# A Minibinder at the Surface of RsmD

A methionine, with its flexible, sulfur-bearing side chain, sits at the end of a helix in the 16S rRNA (guanine(966)-N(2))-methyltransferase RsmD from Actinomycetota. Nearby lie valine-rich strands and loops carrying charged residues. This surface is the target for a 76-residue minibinder. All structures and outcomes below are model predictions, plausible but untested by experiment.

Target sequence: MRVVAGAAKGRRLEAPDGRDIRPTSDRVREAIFSSLESMDAVRGSSVLDLFCGSGALGIEALSRGAGAATFVDSDPAAVSTVRANLASTGLANGEVVRADALRWLDDGARFDVALIDPPYAFDEWDEVFSRVRADLVVAESDRVLDVPSPWVVVREKRYGGTVVHLAARE

Starting binder: DLEIAARLIAAAREDFAPENAKTPEQSRRRIREFFGVVLRRQKKHYLAAGATAEVFENSPYTRLLLDEQRRLLAQA

Here is the predicted structure of the unmutated complex.
């Protein structure tokens, strides 16, 4: 997989060893960031990459001009991979955290945009939406989500087997 | 800035096209939240660049987006 656009465009990203965490394809990542950029939601933003895997989502945000990104994953292979990918892309202002996603969200940090791509088996979406502190959430799943109040889904698009929800909070 | 507005308007027309509509009330909520997010983000950029809120509110960018929002709401 490669960085699609921005300062690190074309740089190769490694995936965590032995597990192909369902890859967000370069095409789906391009579509997500095209949507965010049409809303001017990336430039200068604080970004959370929750369940970050290789860090492809948060790294794309940094490459496109996000001000900072925090990468959270409980898998030590994912954390090691994100650190390597940040180093190889030369992008600054990435912070990598090894933590359980739901427990980490209780720390109360606030973000402009949260990028949330858990394993498809993950089913605690209500807990994520209740705990995350962000103006805008990008939720990637294999299915249409029942996004709870006070969140409003402003875009919902299917890309093959992936459904992307863009949700805003009043 | 006007080019960004044009791309955003094109994306909104696709997302809120009648064949993608839910209930009229859901469609209106989605339209309001979409433009609310966009306008709030761009206002932050204007203020950071030293513009006043009045300059932002009267800008061609804001007028184009508010016009499109009104058009989409009437369509829903």
């Amino acid at each position: 997989m490669r960085v699609v656009a921005g300062a690190a465009k074309g740089r190769r990203l490694e995936a965590p060893d032995g597990r192909d965490i369902r890859p967000t394809s370069d095409r789906v990542r391009e579509a997500i960031f095209s949507s965010l950029e049409s809303m001017d939601a990336v430039r200068g933003s604080s970004v959370l990459d929750l369940f970050c895997g290789s860090g492809a989502l948060g790294i794309e945000a940094l490459s496109r001009g996000a001000g900072a990104a925090t990468f959270v994953d409980s898998d030590p292979a994912a954390v090691s991979t994100v650190r390597a990918n940040l180093a190889s892309t030369g992008l600054a202002n990435g912070e990598v955290v090894r933590a359980d996603a739901l427990r980490w969200l209780d720390d109360g940090a606030r973000f402009d945009v949260a990028l949330i791509d858990p394993p498809y088996a993950f089913d605690e979406w209500d807990e994520v939406f209740s705990r995350v502190r962000a103006d805008l959430v990008v939720a990637e799943s294999d299915r249409v989500l029942d996004v709870p109040s006070p969140w409003v889904v402003v875009r919902e698009k299917r890309y093959g087997g992936t459904v992307v929800h863009l949700a805003a909070r009043e | 800035d006007l080019e960004i507005a044009a791309r955003l308007i094109a994306a909104a027309r696709e997302d809120f096209a009648p064949e993608n509509a839910k209930t009229p009330e859901q469609s209106r909520r989605r339209i309001r939240e979409f433009f609310g997010v966009v306008l709030r983000r761009q206002k932050k950029h204007y203020l950071a660049a030293g513009a006043t809120a009045e300059v932002f509110e009267n800008s061609p960018y804001t007028r184009l987006l508010l016009d499109e929002q009104r058009r989409l709401l009437a369509q829903a």

The starting binder, which the model cannot place with confidence, is the first lead. Each design is made from the current lead and compared with it.

## K22I + R30H

Binder K22 lies in a loop and R30 in helix 2, neither with assignable contacts. The double mutant scores below the start and is set aside. Its placement is also uncertain, so contacts offer no explanation.

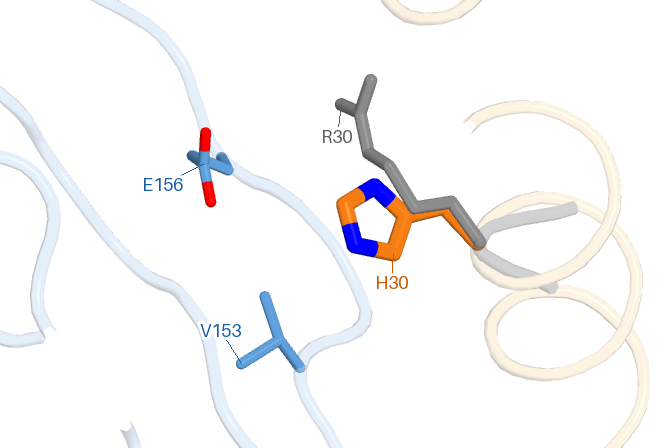
R30H near target V153 and E156, with the old binder laid onto the new pose, the old side chain gray, the new one orange and target residues blue. Each close-up shows one of several predicted models, with close polar atoms joined by dashes; only those that persist from model to model count as bonds in the text.

## D15W

Tryptophan replaces a helix 1 aspartate that has no defined partners. Predicted affinity increases greatly, and this design becomes the current lead. The binder now has a credible pose, with W15 against target S35, M39, R155 and L166. The broad indole probably bridges helix and strands, covering nonpolar surface that a small carboxylate would suit poorly.

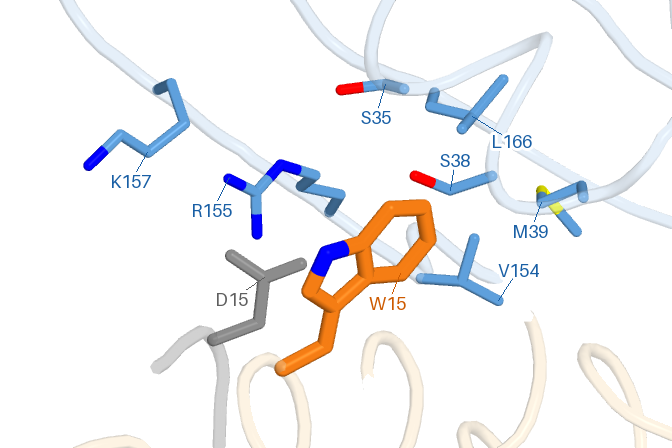
D15W with target S35, M39, R155 and L166.

## L8F

Binder L8, in helix 1, rests on target S38 and M39. With phenylalanine here, the design scores below the lead. The ring keeps both partners and reaches target D40, but binder V37 shifts from target D135 to M39, and binder R40 loses its hydrogen bond to the target's R169 backbone. The added bulk may displace the neighboring helix.

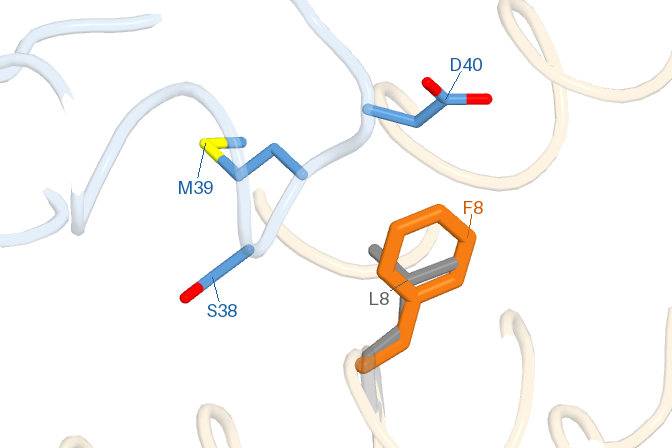
L8F beside target S38, M39 and D40.

## F16Y + Q42H

F16 in helix 1 grazes target V154, while Q42 in helix 2 brushes target D40 and R43. Mutating both leaves predicted affinity about the same, and the lead stands. Y16 hydrogen-bonds to the target's V154 backbone, H42 finds no lasting partner, and binder E14 loses its salt bridge to target R155. Gains and losses may cancel.

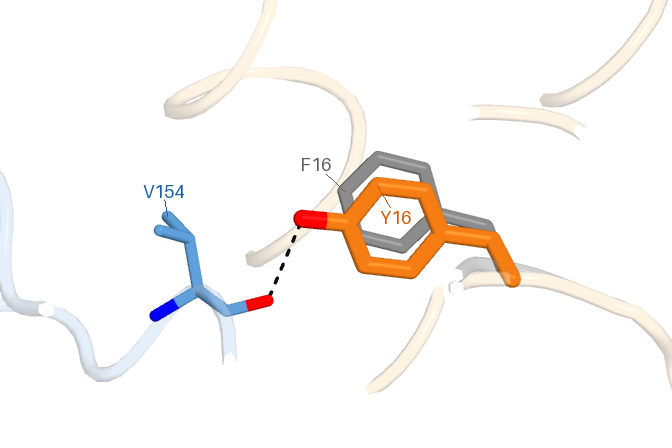
F16Y next to target V154.

## W15I + P24R

Binder W15 spans target S35, M39, R155 and L166, whereas P24 in helix 2 makes no persistent contact. This design is predicted to bind far more weakly. I15 retains only target R155, and R24 engages nothing steadily. Losing the indole is the likely cause, although the proline mutation may contribute.

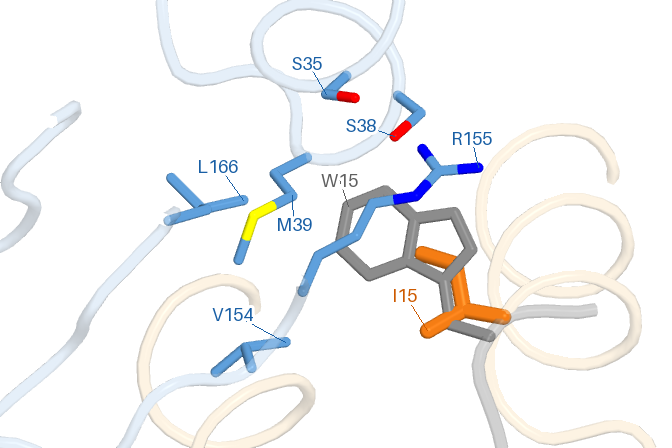
W15I among target S35, M39, R155 and L166.

## W15L + Q42K

Leucine replaces the same bridging tryptophan, and lysine replaces the glutamine that skims target D40 and R43. The pair scores far below the lead. K42 forms a salt bridge with target D40, but L15 touches only target R155, which loses its pairing with binder E14. The new ion pair apparently cannot make up for the lost packing.

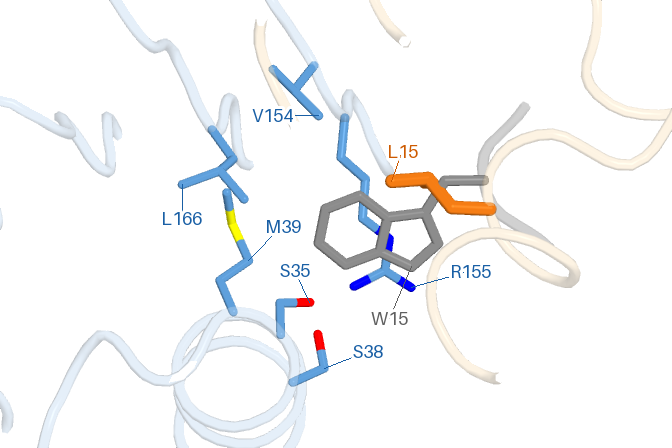
W15L with target S35, M39, R155 and L166.

## E33Q + R41Y

In helix 2, E33 lies against target V152. Binder R41 contacts target A41, hydrogen-bonds to the D40 backbone and pairs with D112. Predicted affinity decreases sharply when both are mutated. Q33 adds contact with target E170, while Y41 keeps target A41 and bonds to the D112 backbone. The salt bridges from binder positions 41 and 44 disappear, suggesting that the target's acidic loops need positive partners, though neither mutation is tested alone.

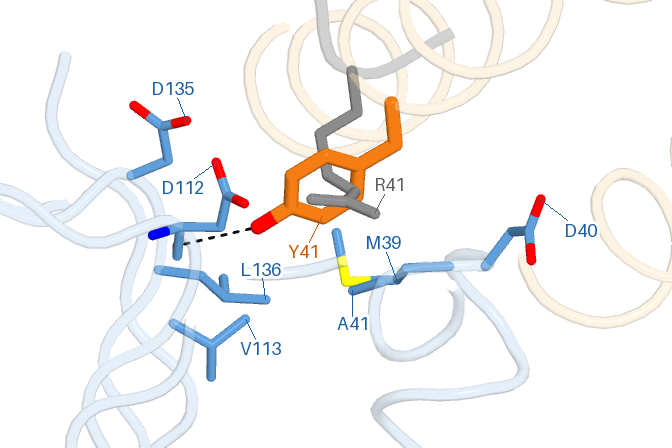
R41Y near target D40, A41, D112 and D135.

## W15R

Arginine alone now replaces the tryptophan that covers target S35, M39, R155 and L166. The design scores far below the lead, and its pose becomes uncertain. A flexible cation is probably a poor match for nonpolar surface beside the target's own positive R155.

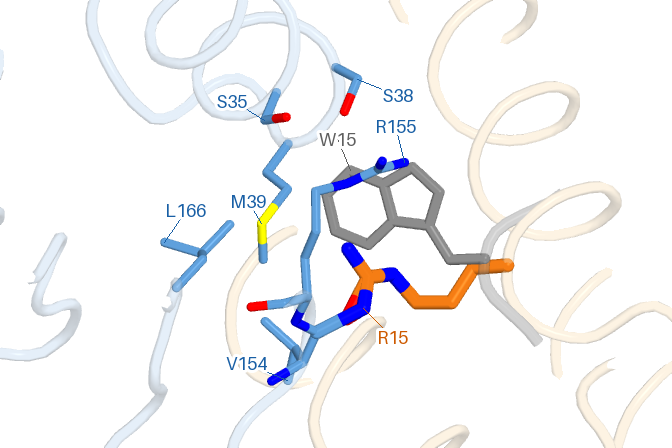
W15R amid target S35, M39, R155 and L166.

## K44Y

Binder K44, in helix 2, forms a salt bridge with target D135. The tyrosine variant is predicted to bind much more weakly. Y44 has no stable partner, binder V37 moves from target D135 to M39, and binder R40 releases the target's R169 backbone. The charge may hold this stretch of helix in place.

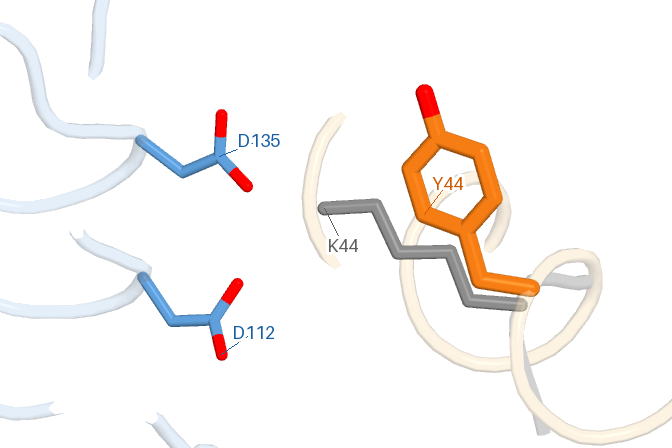
K44Y beside target D112 and D135.

## R30F

From helix 2, R30 hydrogen-bonds to the backbone of target V154. Phenylalanine brings a large decrease in predicted affinity. The ring lies on target V153 and V154 but cannot supply that bond, and binder E14 parts from target R155. Despite its valines, this strand seems to favor a polar partner for its backbone.

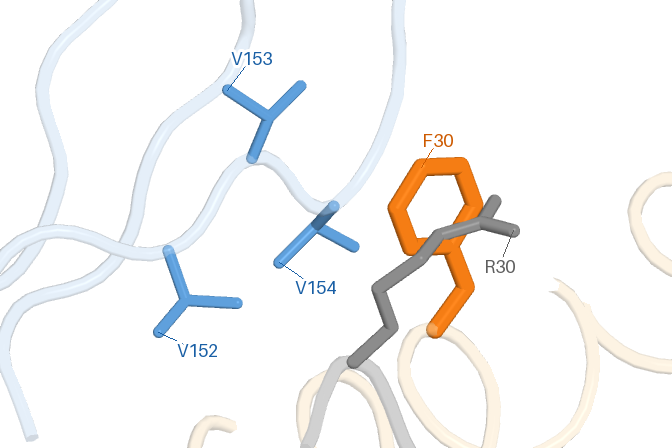
R30F along target V152, V153 and V154.

## K44R

Arginine replaces the lysine paired with target D135. The design scores level with the lead, which still carries only D15W. R44 pairs with both target D112 and D135, and binder R41 also reaches D135. Retaining positive charge appears to matter more than adding salt bridges.

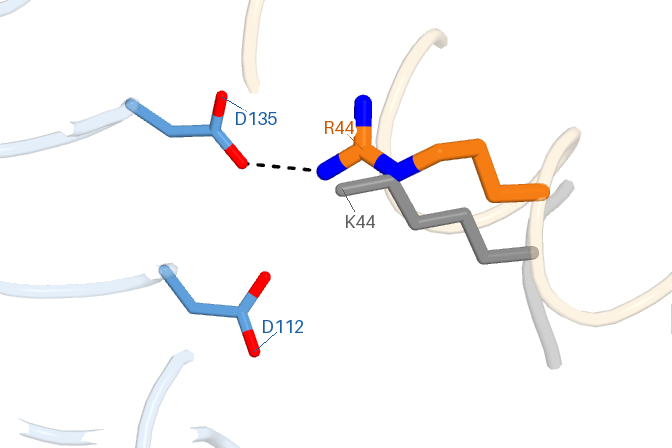
K44R with target D112 and D135.

## I4N + F34I

I4 in helix 1 leans on target D40, and F34 in helix 2 on target M39. Together the mutations score far below the lead. N4 only grazes target S38 and D40, while I34 touches target M39 and V154. Binder W15 loses target L166, and binder E14 loses its salt bridge. Removing the ring may disturb packing around the methionine, but the two effects are not separated here.

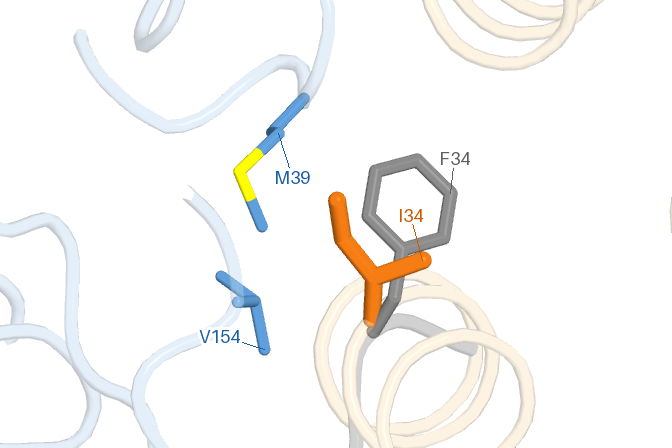
F34I near target M39 and V154.

## L8Q + V37F

Binder L8 contacts target S38 and M39, while V37 in helix 2 sits against target D135 and L136. This design is predicted to bind more tightly and becomes the current lead, adding both mutations to D15W. Q8 hydrogen-bonds to the target's M39 backbone, and F37 extends to target M39 and A41 while keeping the valine's partners. Binder H45 also gains a hydrogen bond to target R43. Fuller packing, the new polar bonds or both could account for the gain.

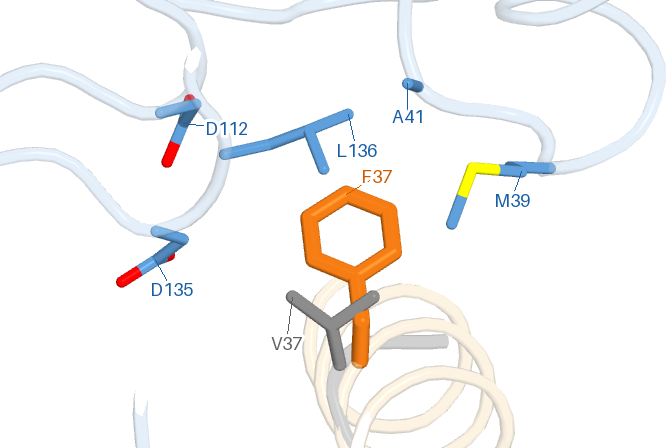
V37F among target M39, A41, D135 and L136.

## R7D

R7 in helix 1 makes only glancing contact with target E37 and S38. Reversing its charge leaves predicted affinity essentially unchanged, and the mutation is not kept. D7 just brushes target S38, consistent with a peripheral position.

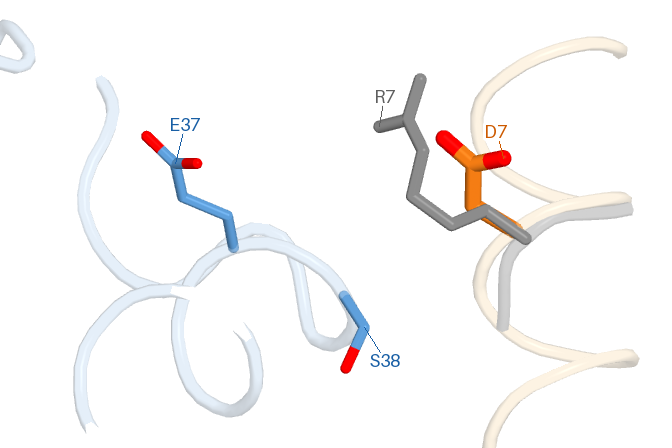
R7D beside target E37 and S38.

## I4N + R29V

In this lead, I4 only skims target D40 and R43, and R29 in helix 2 rests on target V152. The design scores about the same, so the lead stays. N4 hydrogen-bonds to target D40 and V29 keeps target V152, while binder Q8 loses its bond to the target backbone. Tolerance of I4N here points toward F34I as the earlier liability, although the background differs.

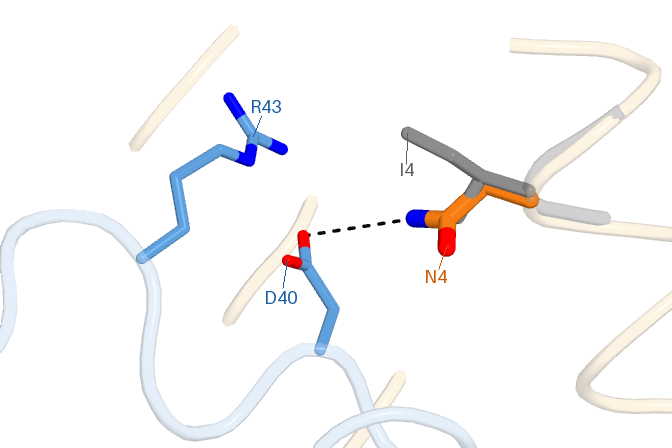
I4N with target D40 and R43.

## F34R

Binder F34 presses against target M39. With arginine in its place, predicted affinity decreases steeply. R34 still touches M39 and bonds to the target's S38 backbone, but binder Q8 loses its hydrogen bond. Partly burying a charge probably costs more than the new bond returns.

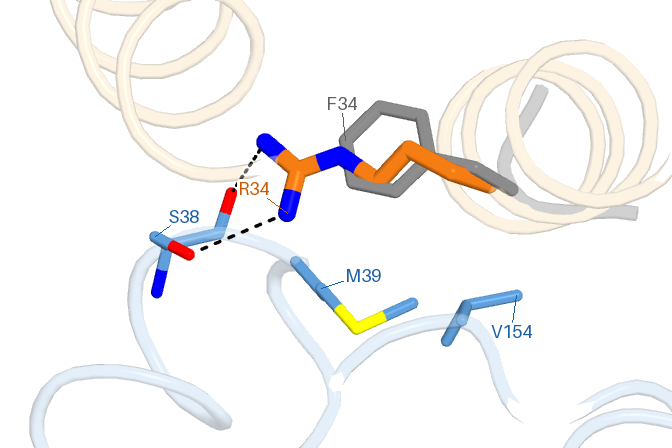
F34R near target S38, M39 and V154.

## D15W + L8Q + V37F

The best design overall carries these three mutations, scores far above the start and has a confidently modelled interface.

Final binder: DLEIAARQIAAAREWFAPENAKTPEQSRRRIREFFGFVLRRQKKHYLAAGATAEVFENSPYTRLLLDEQRRLLAQA

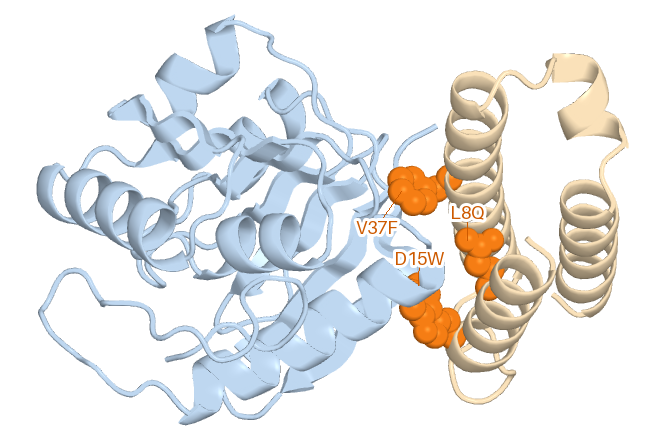
The final complex, with the target pale blue, the binder pale orange and side chains that differ from the start as orange spheres.

## What RsmD wants from a binder

The predictions favor aromatic packing around target M39. Tryptophan at binder position 15 has the strongest support, since designs with aspartate, isoleucine, leucine or arginine there fare far worse. Phenylalanine is preferred at position 34. Binder F37 is favored together with Q8, whereas phenylalanine at position 8 is disfavored.

Around this core, the predictions favor a hydrogen-bonding arginine at binder position 30, facing the target's V154 backbone. They also favor positive charge facing target D112 and D135: lysine or arginine at binder position 44, and probably arginine at 41. Binder positions 4, 7 and 29 appear more forgiving. The changes to avoid are shrinking or charging the aromatic core and trading the basic anchors for rings, even when the substitute makes new contacts.